# Reading a nanobody interface on a bacterial DUF86 protein

The starting design is a 118-residue nanobody that sits against a mostly helical surface of its target, a bacterial DUF86 domain-containing protein. All structures and binding effects described here are computed predictions, and none was measured in an experiment.

The target sequence: MDQVILAEKLESLRRCVQRIEDKTPKDIGSLVRDIDLQDILVVNLTRAVQISIDIGSHIISSANQPMPQTMGDVFTKLQELGAISLDTSERLKKAVGFRNIAVHNYEVINWEIVYAICRNSLRDFRQFAQEICRYAVL

The starting nanobody: EVQLVESGGGLVQPGRSLTLSCAASGFSGDVRIMGWYRQAPGKQRELVAAITRTSIDYADSVKGRFTISRDNAKNSIYLQMNSLRPEDTALYYCAAFDNGIPWAGFYWGQGTQVTVSS

Predicted starting complex, target first:
Amino acid sequence: MDQVILAEKLESLRRCVQRIEDKTPKDIGSLVRDIDLQDILVVNLTRAVQISIDIGSHIISSANQPMPQTMGDVFTKLQELGAISLDTSERLKKAVGFRNIAVHNYEVINWEIVYAICRNSLRDFRQFAQEICRYAVL
Amino acid sequence: EVQLVESGGGLVQPGRSLTLSCAASGFSGDVRIMGWYRQAPGKQRELVAAITRTSIDYADSVKGRFTISRDNAKNSIYLQMNSLRPEDTALYYCAAFDNGIPWAGFYWGQGTQVTVSS
């Protein structure tokens, strides 16, 4: 396991989540009225999910394990290896679901759900990062 | 307050040597990863050398020419740069990974310029 590569990916995740926090408005009305803000939040949310998957893939590859076939299975495998908790695995699998909607069906995005994620669920990425740091002895 | 202070940059002729130093202070936890990154004009910042608890990593372009070392008592790292080439010209940054609160991430120094030209 290359600790420098992992640390660099964790830094990318941190910056991405910080951008979401900085741009999340105080009320949902501001989000619904601002197409540019919608794009900034969705891009960074999908990037945060992708970076989390990249971190997981690096760990799985370093452990000489077969690469999972789906993004969600990356988190299942991390949990099986003891790298993350079951709770963290389940929460990040839900984030994969959002990323898939954002990438493939942007027009049907429910902005109330996006707002709730930005307000209440960013800590899931922080918890993931903390568990990875502990596992990798960073 | 976390601080990383670089020194030792300058203008040198090809084939000569420089030593960069970085002193780190103000971290709340253990600093287990430290390293040197560089950024040439118009290019992305790239890893030069990193030292962890268990390993030392070098970019392929500097292997055999550069040596990173660490003084844990002083919480400092050094980069000995031998056989310098014009392509080593860049702004060199000291970096440290803090696994502490509120979130794990890199801290960066301000950078020290290294210019290699005839």

Residues are numbered sequentially along each chain, without an antibody numbering scheme. The nanobody's third binding loop, CDR3, supplies much of the contact. Its F97 rests against target A7, L10, C133 and L138, its W103 spans target L13, R14, V17, F125, R126 and A129, and its F106 lies over target A7, E8 and E11.

Binder R32 and N99 hydrogen-bond to the backbone of the target's last residue, L138. Near the other end of the target chain, binder I33, A50 and Y37 meet target Q3, V4 and E8, respectively. Each variant below is compared with the current lead, the best design up to that point.

## CDR3 and the target's helices

Does A104P improve predicted binding, or is it a liability? It improves it greatly. The binder's alanine only grazes target L10, R14 and C133, whereas proline settles against target A129, Q130 and C133. Binder W108 also gains contact with target E11. Proline offers a nonpolar ring and restricts the backbone, so it may both fill space and steady CDR3. This variant becomes the current lead.

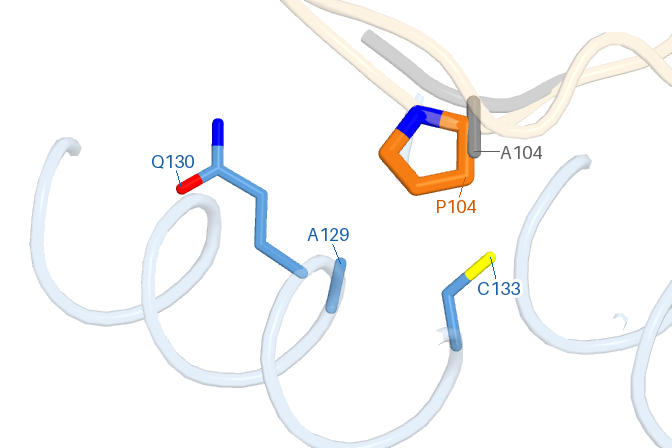
A104P beside target A129, Q130 and C133, with the old side chain in gray, the new one in orange and target residues in blue. Each close-up shows one of several predicted models, with close polar atoms joined by dashes; only those that persist from model to model count as bonds in the text.

Is the A50H variant predicted to bind more tightly or more loosely than the current lead? More loosely. Both side chains at this CDR2 position touch target V4. With histidine, binder I33 also reaches V4, but binder Y37 no longer rests against target E8. The larger ring may nudge the neighboring surface out of register, and the lead keeps A50.

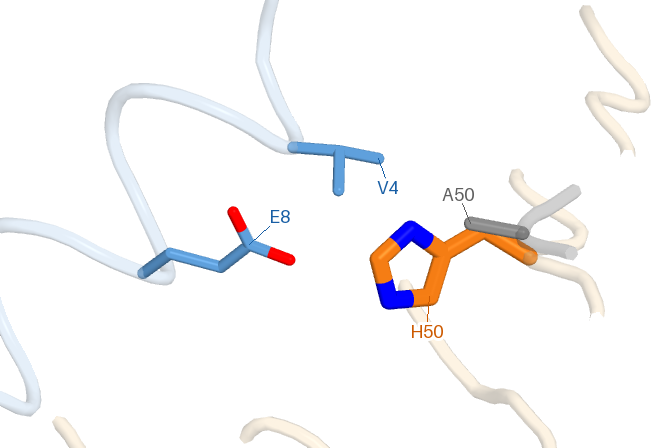
A50H with target V4 and E8.

## CDR1 and the target's tail

Is R32K expected to be worse at binding than the current lead? No, it is about equivalent. The binder's arginine touches target V137 and hydrogen-bonds to the L138 backbone. Lysine gives up that bond but lies against both residues, while binder W108 loses its contact with target E11. The gains and losses seem to cancel, and the change is not kept.

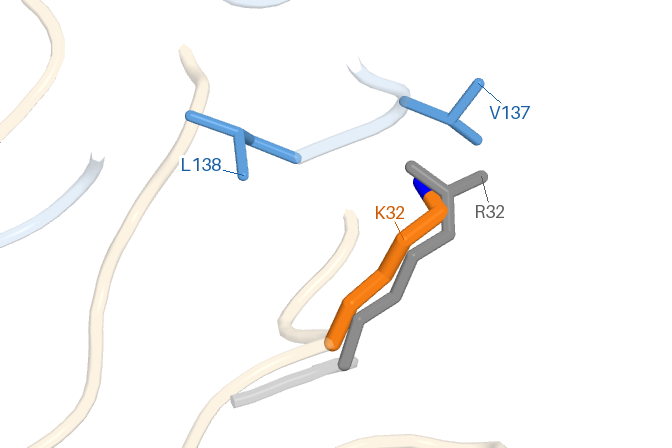
R32K with target V137 and L138.

Does R32Y help or hurt modelled binding? It helps. Tyrosine also trades the hydrogen bond for contact with both target V137 and L138. In CDR2, T52 gains target Q3 and R53 gains target V137, although binder A50 leaves target V4 and binder N99 loses its bond to the L138 backbone. Lysine reaches the same tail residues without benefit, so the gain may come from the ring's fit to these nonpolar side chains or from the CDR2 adjustments. The current lead is now R32Y/A104P.

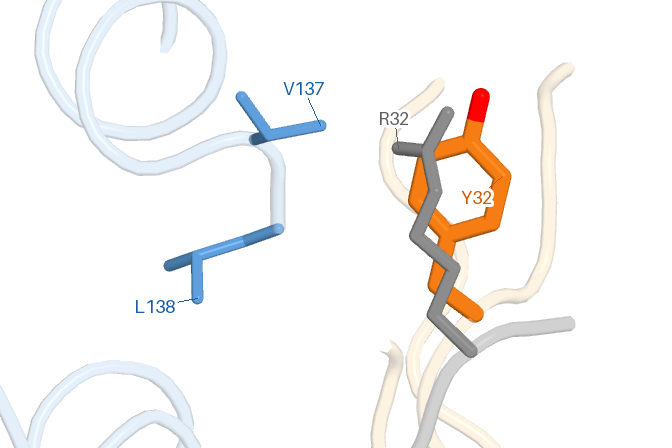
R32Y with target V137 and L138.

## Along the CDR3 loop

Should we expect F97M to bind more tightly or more loosely than the current lead? Far more loosely. In the lead, binder F97 nestles among target A7, L10 and L138, a thoroughly nonpolar patch. With methionine, the nanobody has no reliable predicted placement, so there are no new contacts to read. Methionine is hydrophobic too, which suggests that the ring's shape and rigidity matter.

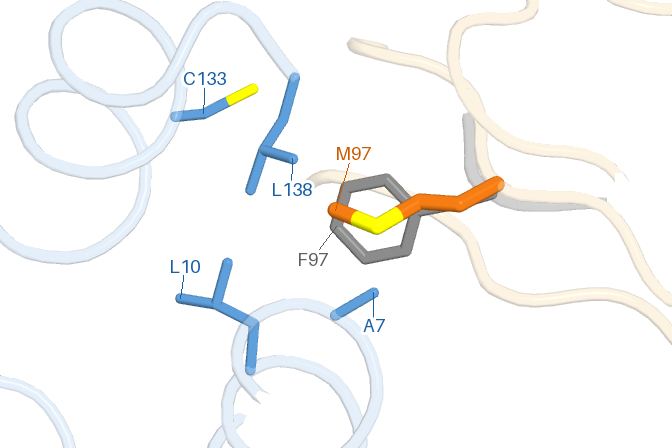
F97M with target A7, L10, C133 and L138.

Is P102S a worse binder in the predictions? No, it is about the same. Binder residue 102 hydrogen-bonds to target Q130 through its backbone, and serine preserves that bond. An interaction made by the main chain plausibly leaves some freedom in the side chain. The lead retains proline.

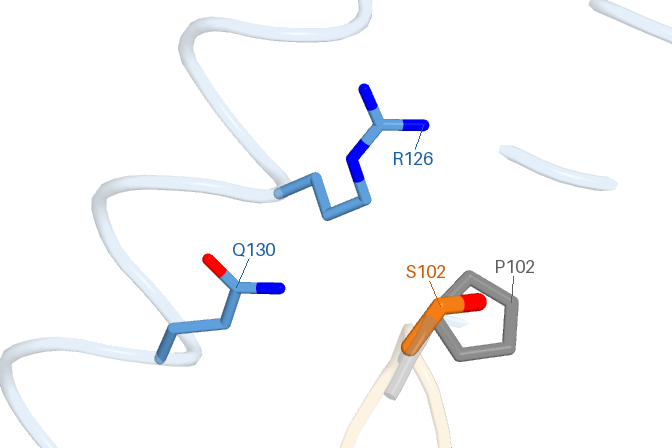
P102S with target R126 and Q130.

Is F97S an asset or a liability for predicted binding? It is a severe liability. The phenylalanine that meets target A7, L10 and L138 gives way to a small polar residue, and no trustworthy bound arrangement emerges. Serine would probably leave a gap and put a hydroxyl among greasy side chains.

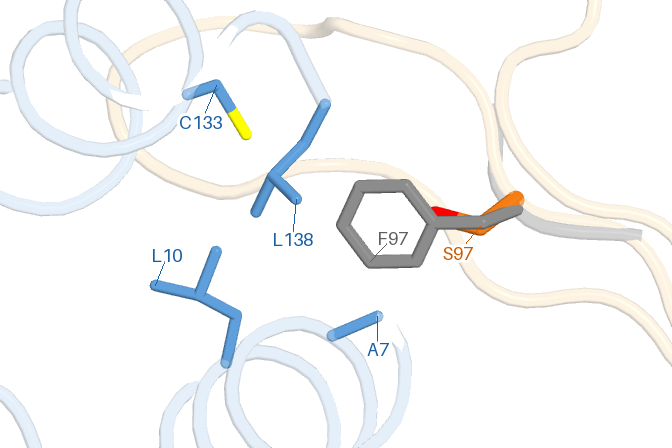
F97S laid onto the current lead's pose, with target A7, L10, C133 and L138.

Does F97V tighten or loosen the computed grip on the target? It loosens it sharply. Again the complex cannot be modelled with confidence. Valine is nonpolar, but it is short and branches near the backbone, so it likely cannot bridge target A7, L10 and L138 as the ring does. F97 stays in the lead.

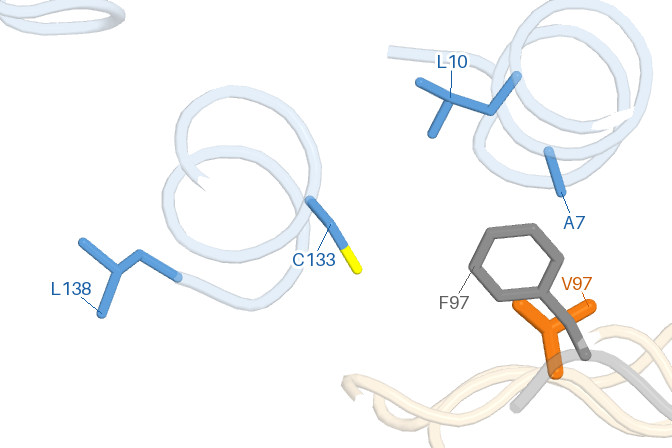
F97V with target A7, L10, C133 and L138.

Is F106Y predicted to bind worse than the current lead? No, it binds about as well. Either ring covers target A7, E8 and E11, and the binder's backbone hydrogen bond to E11 persists. The added hydroxyl appears to be accommodated without contributing much, so the lead keeps phenylalanine.

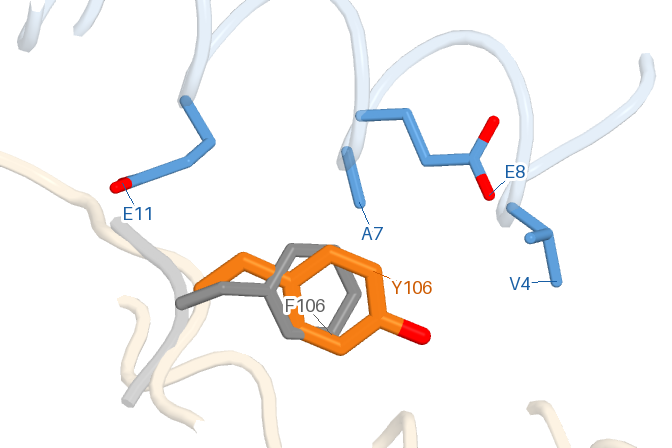
F106Y with target V4, A7, E8 and E11.

Does G105S improve expected binding, or set it back? It improves it. Glycine and serine both just brush target E11 and R14, so the contacts do not explain the gain. One possibility is that serine, with less backbone freedom, helps CDR3 hold its bound shape. The change is carried forward, making the current lead R32Y/A104P/G105S.

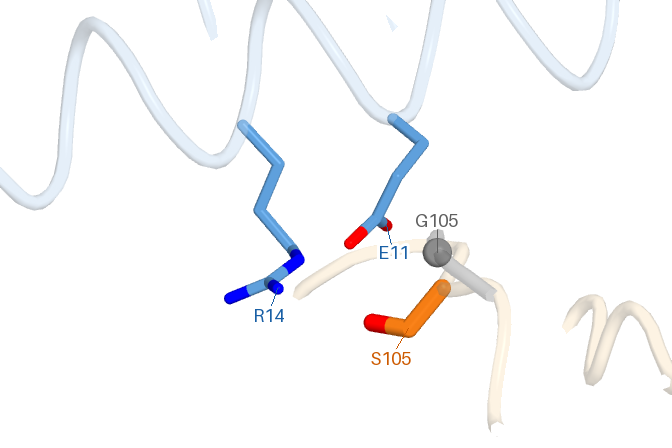
G105S with target E11 and R14.

Is the N99I variant modelled as a tighter or a looser binder? A much looser one. The binder's asparagine makes only glancing contact with target C133 and L138, while isoleucine presses against L138. Nearby, binder Y32 gains contact and a hydrogen bond with target Q3, and binder I33 shifts from Q3 to target V4. Binder R53 loses both its backbone bond to Q3 and its contact with target V137. The closer local fit seems to cost the neighboring loops their arrangement, so N99 remains.

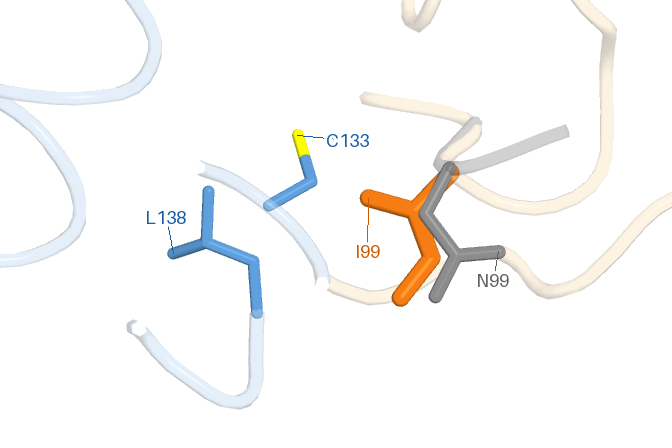
N99I with target C133 and L138.

Is F97V worse at binding than the current lead when both carry G105S? Yes, it is predicted to be far worse. The lead's phenylalanine still meets target A7, L10 and L138, and the valine variant again lacks a dependable placement. Whatever binder S105 contributes, it does not appear to compensate for losing the ring.

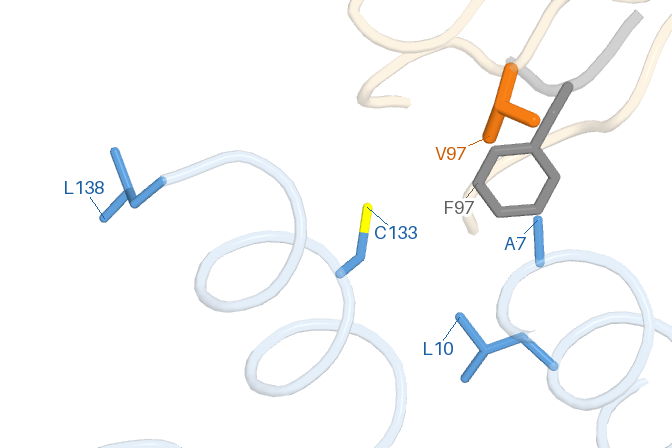
F97V in close-up beside target A7, L10, C133 and L138.

Does I101F strengthen or weaken predicted binding? Neither, it is roughly neutral. The binder's isoleucine skims target Q130, and phenylalanine makes fuller contact with it. Laying more hydrophobic surface against a polar glutamine probably earns little, and the change is not adopted.

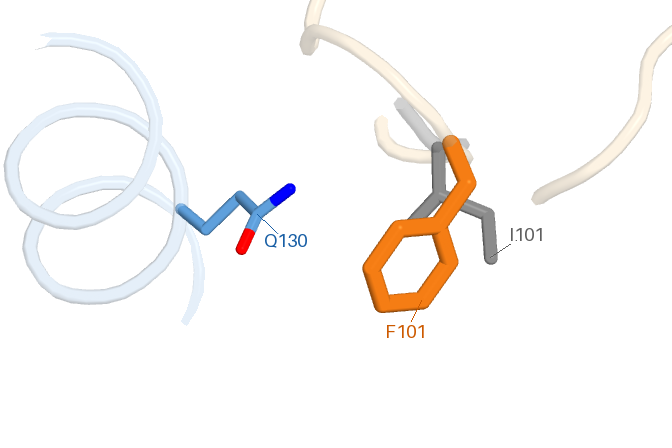
I101F with target Q130.

Would F106H be expected to hold the target more tightly or more loosely? Far more loosely. Binder F106 lies across target A7, E8 and E11, but the histidine variant yields no convincing complex. Since tyrosine is tolerated here, a polar atom alone is unlikely to be the problem. Histidine's smaller, more polar ring may be a poor cover for the alanine and the carbon stems of the glutamates. F106 stays.

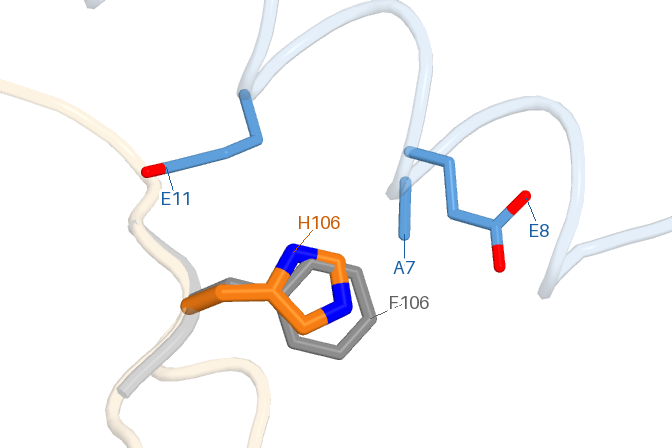
F106H with target A7, E8 and E11.

Is P104I worse than the current lead in computed binding? Yes, by a wide margin. The binder's proline fits against target A129, Q130 and C133, while with isoleucine the nanobody's position becomes uncertain. Both alanine and isoleucine fall well short of proline, which points to its compact ring or backbone constraint more than to hydrophobic bulk. The lead keeps P104.

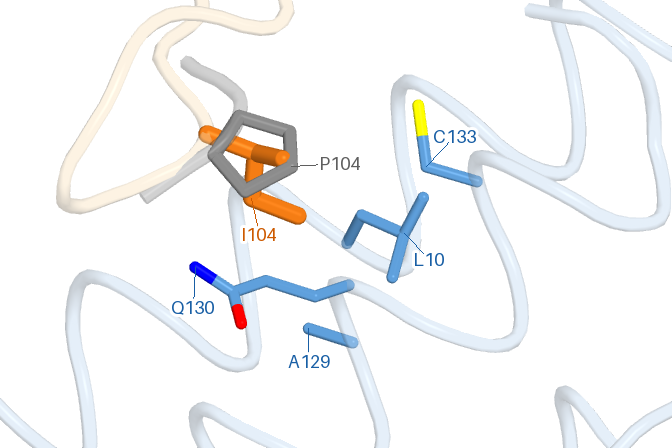
P104I with target L10, A129, Q130 and C133.

## CDR1 and the two ends of the target chain

Does Y32W benefit predicted binding, or is it a liability? It is a liability. The binder's tyrosine touches both target V137 and L138, but tryptophan keeps only L138. Binder L47 gains target V4 and binder N99 gains L138, while binder W108 loses target E11. The larger ring may fit the tail less neatly, and it is not kept.

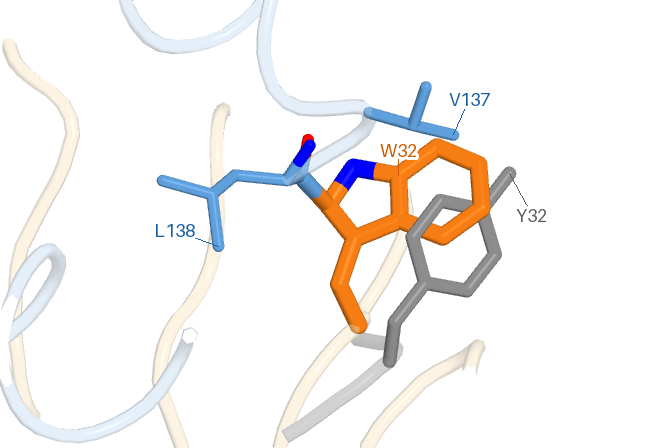
Y32W with target V137 and L138.

Is I33N predicted to bind more tightly or more loosely than the current lead? Much more loosely. Binder I33 leans on target Q3, and with asparagine there is no reliable picture of the complex. An amide might look like a natural partner for glutamine, but the result suggests that isoleucine's nonpolar bulk matters, either at the interface or in supporting CDR1. I33 stays.

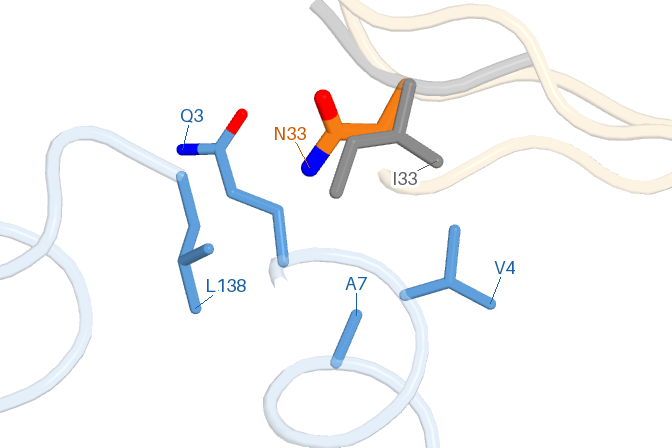
I33N laid onto the current lead's pose, with target Q3, V4, A7 and L138.

Is Y32S a poorer binder in the model? Yes, it is worse. Serine keeps contact with target L138 but loses V137. Elsewhere, binder I33 gains target V4, binder N99 bonds to the L138 backbone, and binder F97 trades target L10 for C133. Serine and tryptophan both give up V137, so spanning both tail residues may be part of tyrosine's advantage over them. The lead keeps Y32.

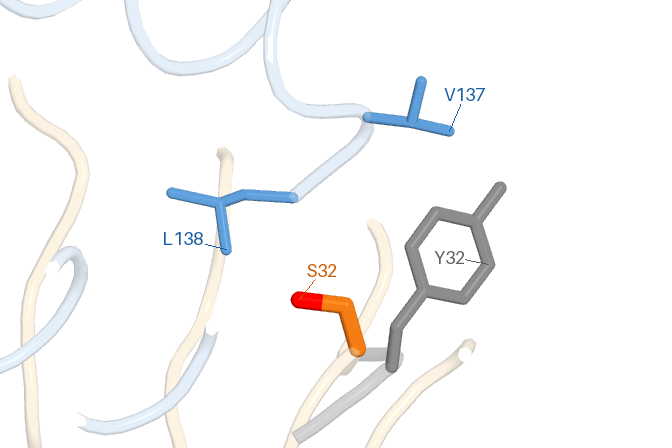
Y32S with target V137 and L138.

## What this target wants from a binder

The best design in the series is R32Y/A104P/G105S. It is predicted to bind far better than the starting nanobody, and its interface is modelled with confidence.

Its sequence: EVQLVESGGGLVQPGRSLTLSCAASGFSGDVYIMGWYRQAPGKQRELVAAITRTSIDYADSVKGRFTISRDNAKNSIYLQMNSLRPEDTALYYCAAFDNGIPWPSFYWGQGTQVTVSS

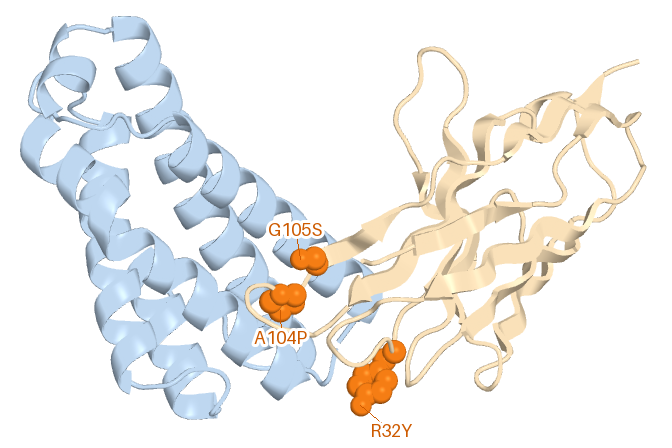
The whole final complex, with the target in pale blue, the binder in pale orange and the side chains changed by R32Y/A104P/G105S as orange spheres.

The predictions favor a CDR3 that lays well-fitted rings on the target's helices: phenylalanine at binder position 97 against target A7, L10 and nearby L138, proline at 104 against target A129, Q130 and C133, and phenylalanine or tyrosine at 106 over target A7, E8 and E11. Binder W103 also covers a broad patch, though no variant tests it. Serine is preferred to glycine at 105, perhaps for loop shape. In CDR1, the predictions favor tyrosine at 32 across the target's nonpolar tail and isoleucine at 33 beside target Q3.

Binder positions 101 and 102 each tolerate the one change tried. The choices to avoid, on these predictions, are smaller or more flexible side chains at 97, histidine at 50 or 106, tryptophan or serine at 32, asparagine at 33, and isoleucine at 99 or 104. This surface appears to reward nonpolar side chains when their shape fits and the neighboring loops stay well seated.